Target, a HEAT repeat domain-containing protein from Zooshikellaceae: MPSSIEQKLNNWDGKSTDTISSIYNQYVNSKVFIPTLVTLTKSTQLQKGATWLLKKYCENALKLSDNHIVEIYQNTCSLTSWEAKLHILQCIPYMPIKHVSVKAVEIFLRQCLSERNKFVRAWAYHGFYELATQHPTFQQEVKAFFEMALRDEPASVKARIRNILKQPEAKWLKQ

Starting nanobody, numbered sequentially along its chain: DVQLQASGGGSVQAGGSLRLSCVASQNVARFFDMGWYRQVPGSQRERVALIRPGGTKYAGSVEGRFTISRDNAKNSIYLQMNNLKPEDSAVYYCRAWRDDLYWGQGTQVTVSS

A model of the two together, with the target as the first chain:
């Protein structure tokens, strides 16, 4: 049975920020908001809108439960839309990567690093920074990825990487 | 175009307490991380405390004595500093990171023995 959120996302044109912001404002305090969105990340048709709403939730300082974070990471294998991938990549800084999620996140990030869309690649590098910061066994490989990216990637991707390199916590990238 | 205003420094005797505040011009919850750093003349800034969605981190020298916290309603982070020691004397800076790295103006902390 489709939820009110699902019905509203079905009617969204995929473009209007006013419309999808209105959906956010109407449902953000509902107890079923996050569980519904997490389920809808698996929908090819609705994942663009569902991931947009998840990103907005994170950016408004609202906390995802550990169980929902794990489920979002597990569901990344279902993402086909570059916009949906980008939205989830942009959520990673707000979503701790527990050990159970490491494999799913690594697979997702490697997939995104091969995307044609440069914004997806830029945020995939940022995702690898988050992964390696939390799980140091990745640090040598991610350092190599950053070195190659600074030679070979477009200016907008390099700018994301240089922003990361300004972090005092990113010392391991510069060793 | 993010502005951070640090305040709450001052002089205190060893064993005393101070509370530092940092008010942001934007919603503090949007930052990937925020933190407090300190610097003595002739040294590099060192991390004192960091707050991010995954939790908090502290320098070993302040753990158990200092507490970082965030108040989204006031667009602020705080550093509660207890049991202060002379080696805690420094200029303290707040920092935020998202699309760029932003530093506040320093606030001086002086701990006398």

The structures and binding effects described here, however plausible, are computed rather than measured.

## Mutant 1

Problem: In the binder's CDR3, Asp99 forms a salt bridge with target Arg160 and a backbone hydrogen bond to target Asn163, while Leu101 rests against target Lys166. If we introduce D99L and L101G, does predicted binding go down?

Solution: Yes, it drops sharply. No reliable bound structure emerges, and the two swaps cannot be judged separately.

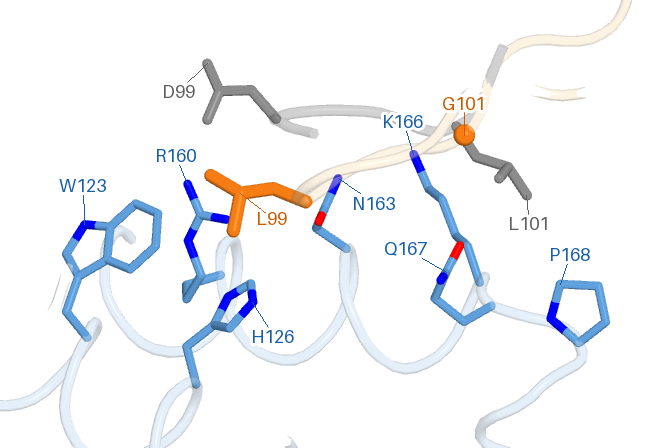
D99L and L101G overlaid on the earlier pose, with old side chains gray, new ones orange, and target residues, including Arg160 and Lys166, blue. These views use one predicted model apiece and draw its polar contacts as dashes; the text goes by what most predictions agree on, which may be fewer bonds.

## Mutant 2

Problem: Binder Phe31 (CDR1) and Gly54 (CDR2) graze target Tyr94 and Pro96, respectively, and binder Leu101 meets target Lys166. Describe the predicted consequence of F31Y, G54Q and L101F.

Solution: Decline, and a large one. The binder's placement becomes uncertain, leaving the cause open.

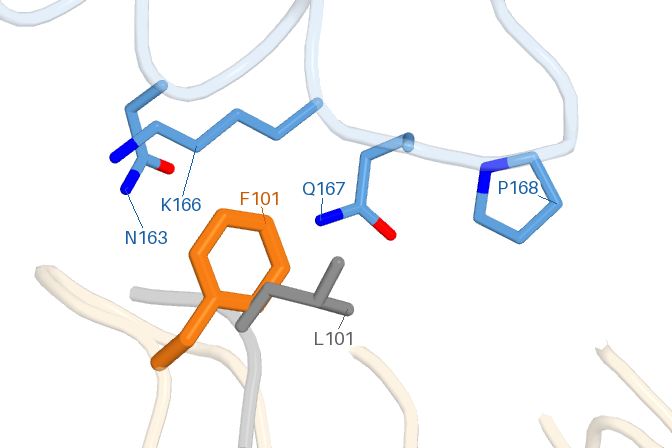
L101F near target Lys166 and Gln167.

## Mutant 3

Problem: Binder Trp97 (CDR3) nestles among target His126, Tyr129, Asn163, Ile164 and Gln167, hydrogen-bonding to Asn163. Is predicted binding lower or higher after W97L plus L101E, beside target Lys166?

Solution: Much lower. No convincing complex forms. Leucine may be too small to replace the broad indole ring, though L101E could also contribute.

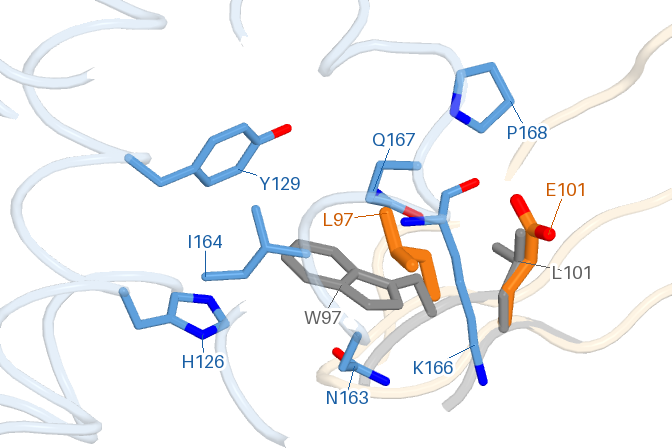
W97L and L101E overlaid on the earlier pose, near target His126, Tyr129 and Lys166.

## Mutant 4

Problem: If we introduce only L101R, replacing the binder leucine that lies against target Lys166, should we expect improvement?

Solution: No, expect a steep decline, with no dependable pose. Leucine may fit lysine's hydrocarbon stem in a way that charged, tiny or bulkier replacements cannot.

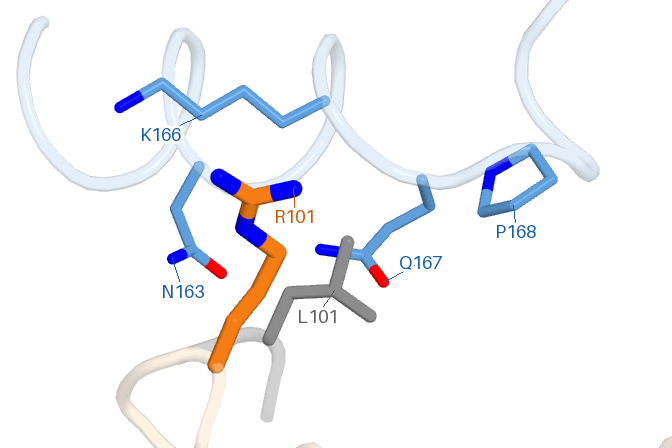
L101R beside target Lys166.

## Mutant 5

Problem: Binder Asp33 (CDR1) brushes target Gln167, while binder Arg98 (CDR3) pairs with target Glu59 and hydrogen-bonds to target Tyr94. Indicate whether D33T with R98K raises, lowers or preserves predicted binding.

Solution: It lowers it greatly. Without a trustworthy structure, contacts cannot explain the loss.

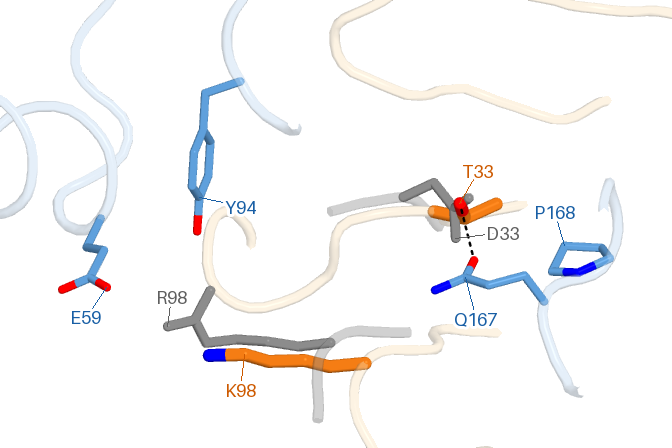
R98K and D33T with target Glu59, Tyr94 and Gln167.

## Mutant 6

Problem: Binder Ala29 (CDR1) touches target Ala61, and CDR3's Asp99 and Asp100 form salt bridges with target Arg160 and Lys166. If we introduce A29S, D99Y and D100F, does predicted binding go down?

Solution: Yes, it falls steeply, and the pose is unresolved. Losing both charge pairs is a plausible cause.

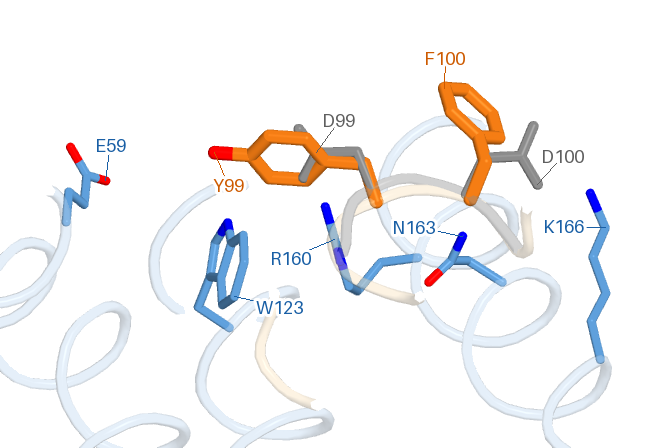
D99Y and D100F overlaid on the earlier pose, near target Arg160 and Lys166.

## Mutant 7

Problem: D99K and D100Y replace those same binder aspartates, while D33E lengthens the one skimming target Gln167. Briefly describe the predicted consequence.

Solution: Severe decline. No clear binding arrangement emerges. This basic target patch probably prefers acidic partners, and its Arg160 may repel the new lysine.

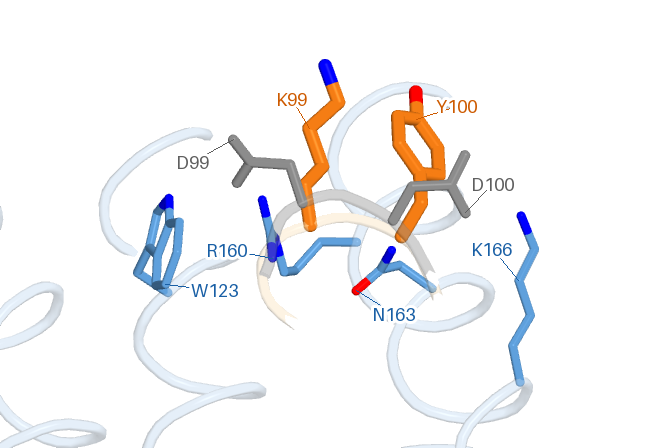
D99K and D100Y overlaid on the earlier pose, near target Arg160, Asn163 and Lys166.

## Mutant 8

Problem: Binder Arg30 (CDR1) hydrogen-bonds through its backbone to target Tyr94. Is predicted binding lower or higher after R30N?

Solution: Far lower, with no reliable placement. Asparagine could make the same backbone bond, so that contact does not explain the result.

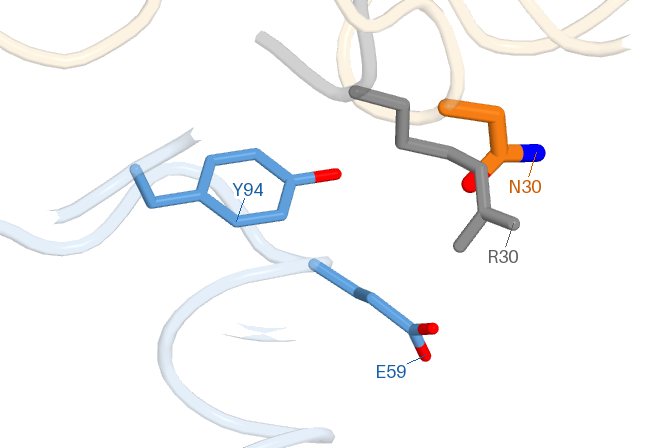
R30N near target Glu59 and Tyr94.

## Mutant 9

Problem: Binder Asp99 engages target Arg160 and Asn163. If we introduce D99L alone, should we expect improvement?

Solution: No, expect a decline, though milder than with L101G alongside. The pose is uncertain, but leucine, like tyrosine and lysine, lacks the negative charge that target Arg160 appears to favor.

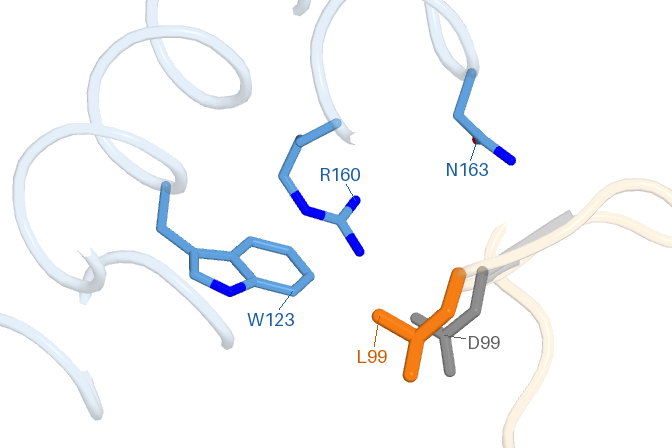
D99L with target Trp123, Arg160 and Asn163.

## Mutant 10

Problem: Binder Arg98 contacts target Glu59 and Tyr94, and binder Leu101 leans on target Lys166. Indicate whether R98S with L101F raises, lowers or preserves predicted binding.

Solution: It lowers it substantially, leaving no credible complex. Serine cannot form the salt bridge, which may matter, but phenylalanine could share responsibility.

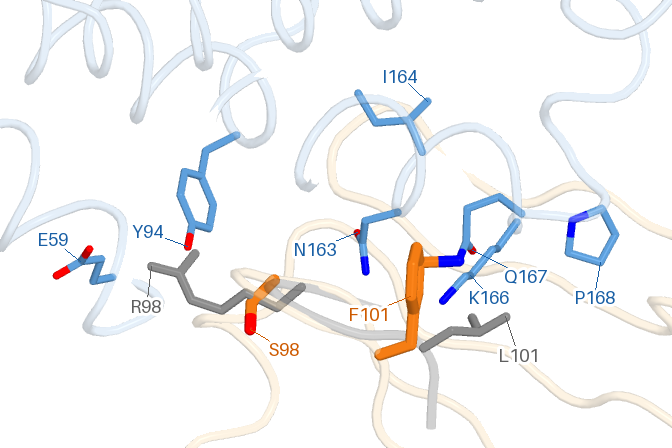
L101F and R98S with target Glu59, Tyr94 and Lys166.

## Mutant 11

Problem: The starting nanobody remains the best design so far. Its Ala29 sits against target Ala61, and its Arg98 engages target Glu59 and Tyr94. If we introduce A29G and R98K, does predicted binding go down?

Solution: No, it goes up, and both swaps are carried forward. Binder Gly29 lightly touches target Cys58, Ala61 and Tyr94. Binder Lys98 keeps the salt bridge but loses the hydrogen bond. Glycine may let CDR1 settle differently, though neither swap is tested alone, and R98K fares poorly alongside D33T.

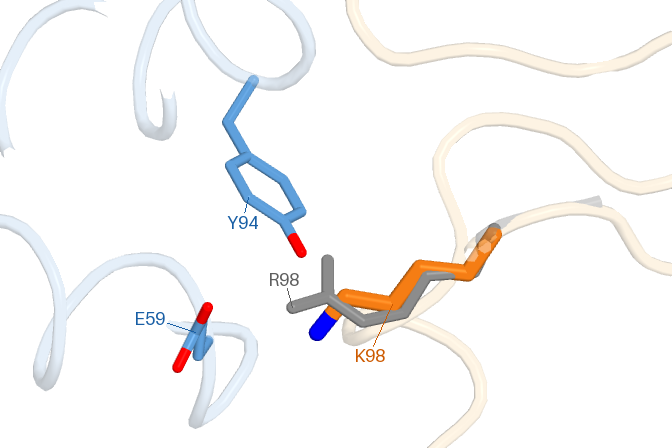
R98K with target Glu59 and Tyr94.

## Mutant 12

Problem: Binder Gly29 now skims target Cys58, Ala61 and Tyr94, while binder Trp97 covers the patch around target His126 and Tyr129. Briefly describe the predicted consequence of G29S with W97Y.

Solution: A large decline, so neither swap stays. The pose is unreliable, but reduced loop flexibility or the smaller ring could be responsible.

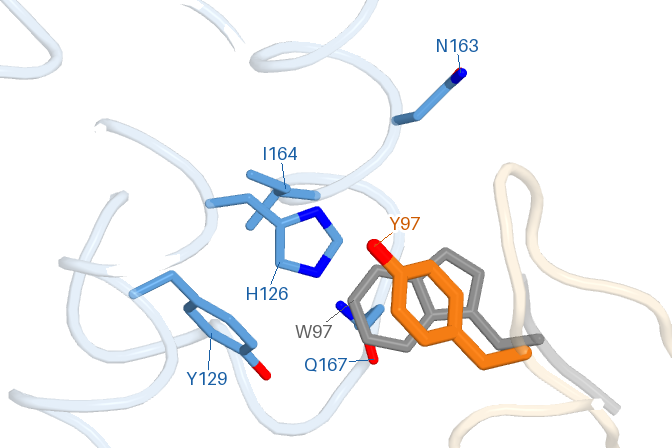
W97Y among target His126, Tyr129 and Ile164.

## Mutant 13

Problem: Binder Gly54 makes only glancing contact with target Pro96. Is predicted binding lower or higher after G54A?

Solution: Higher, making this the best design so far. Binder Ala54 rests against target Gln134, suggesting that the added methyl group fills a small gap.

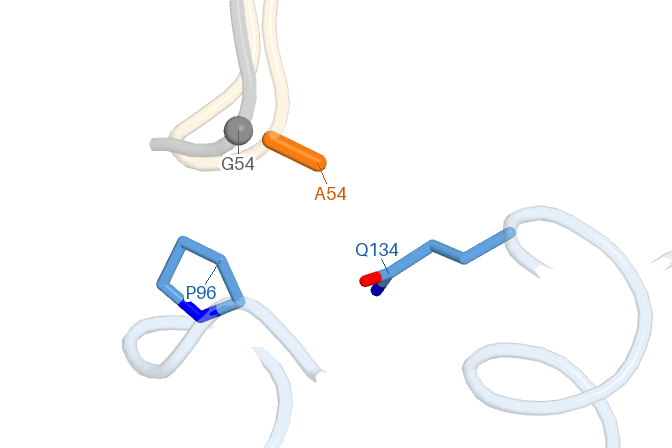
G54A near target Pro96 and Gln134.

## Mutant 14

Problem: Binder Trp97 lies against target His126, Tyr129, Ile164 and Gln167 and hydrogen-bonds to target Asn163. If we introduce W97Y alone, should we expect improvement?

Solution: No, expect a decline, so tryptophan stays. Tyrosine keeps the hydrogen bond but loses contact with target Tyr129 and Ile164. Like leucine, it probably covers too little surface.

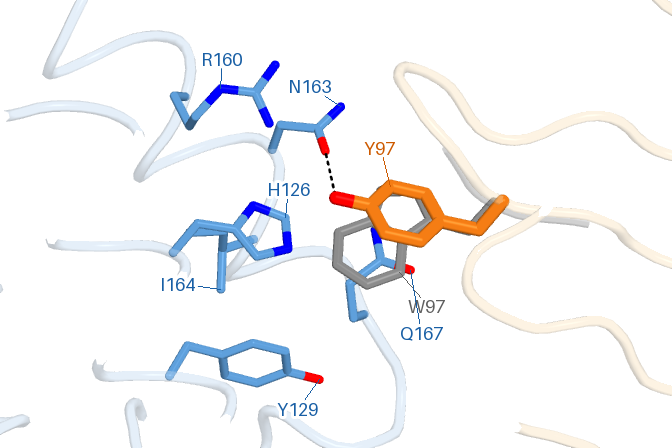
W97Y with target His126, Tyr129, Asn163 and Ile164.

## Mutant 15

Problem: Binder Arg52 (CDR2) forms a salt bridge with target Glu130. Indicate whether R52H raises, lowers or preserves predicted binding.

Solution: It raises it, and the swap is kept. Binder His52 hydrogen-bonds to the same glutamate. Its compact ring may supply a polar partner with less flexibility to lose on binding.

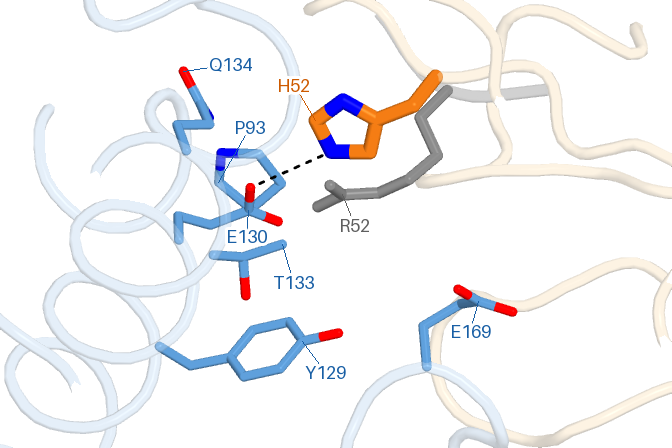
R52H near target Tyr129, Glu130 and Thr133.

## Mutant 16

Problem: Binder Arg30 now hydrogen-bonds to target Asn60 and the backbone of target Glu59, besides its own backbone bond to target Tyr94. Binder Asp33 has no steady partner, and binder Pro53 (CDR2) touches target Tyr94 and Pro96. If we introduce R30V, D33Y and P53Y, does predicted binding go down?

Solution: No, it goes up, and all three are kept. Binder Val30 retains only the bond to Tyr94, and binder Tyr53 keeps proline's partners. Binder Tyr33 hydrogen-bonds to target Tyr129 and lies against it and target Pro168 and Glu169.

Binder Arg47, Leu50 and Lys57 gain contacts with the target's Pro168–Glu169 loop, while binder Tyr37 and Arg95 lose some along that loop. Added aromatic packing may help, but no swap can be credited alone.

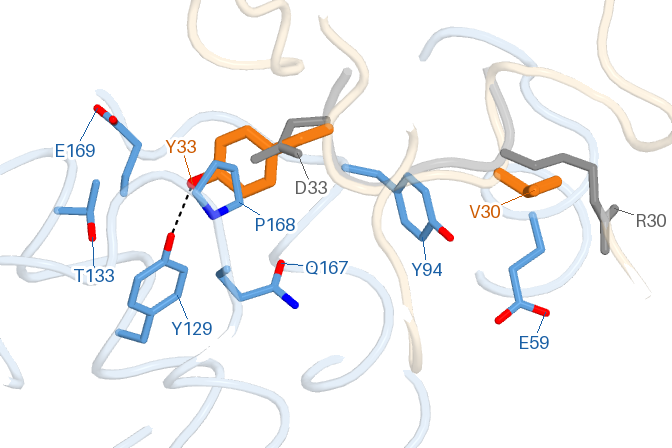
R30V and D33Y with target Tyr94, Tyr129, Pro168 and Glu169.

## What the target wants

The best design overall carries A29G, R30V, D33Y, R52H, P53Y, G54A and R98K, and is predicted to bind far better than the start: DVQLQASGGGSVQAGGSLRLSCVASQNVGVFFYMGWYRQVPGSQRERVALIHYAGTKYAGSVEGRFTISRDNAKNSIYLQMNNLKPEDSAVYYCRAWKDDLYWGQGTQVTVSS

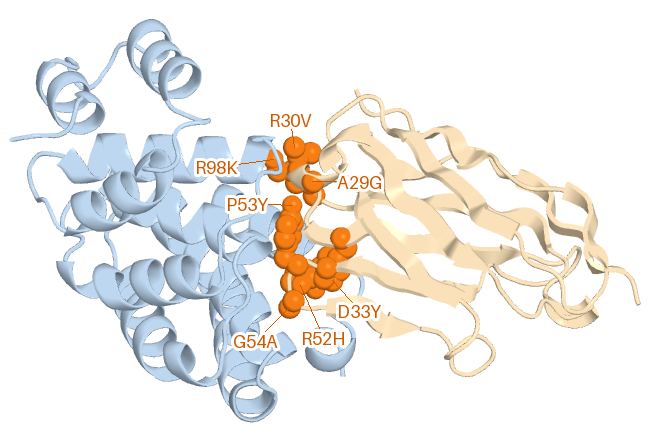
The final complex, with the target pale blue, the binder pale orange and side chains that differ from the start as orange spheres.

The predictions favor complementary charges: binder Lys98 opposite target Glu59, binder Asp99 opposite target Arg160, and binder Arg47 and Lys57 around target Glu169. Opposite target Glu130, however, a hydrogen-bonding histidine at binder position 52 outperforms arginine.

For packing, they favor tryptophan at binder position 97, which ends up against target Pro168, leucine at 101 and alanine at 54. Binder Phe32, never varied, sits among target Pro93, Tyr94, Trp123 and His126. The binder's Gly29, Val30, Tyr33, Tyr53 and Lys98 are supported only in combinations.

The predictions argue against removing the binder's acid at 99, shrinking its ring at 97, replacing its leucine at 101 or placing asparagine at 30.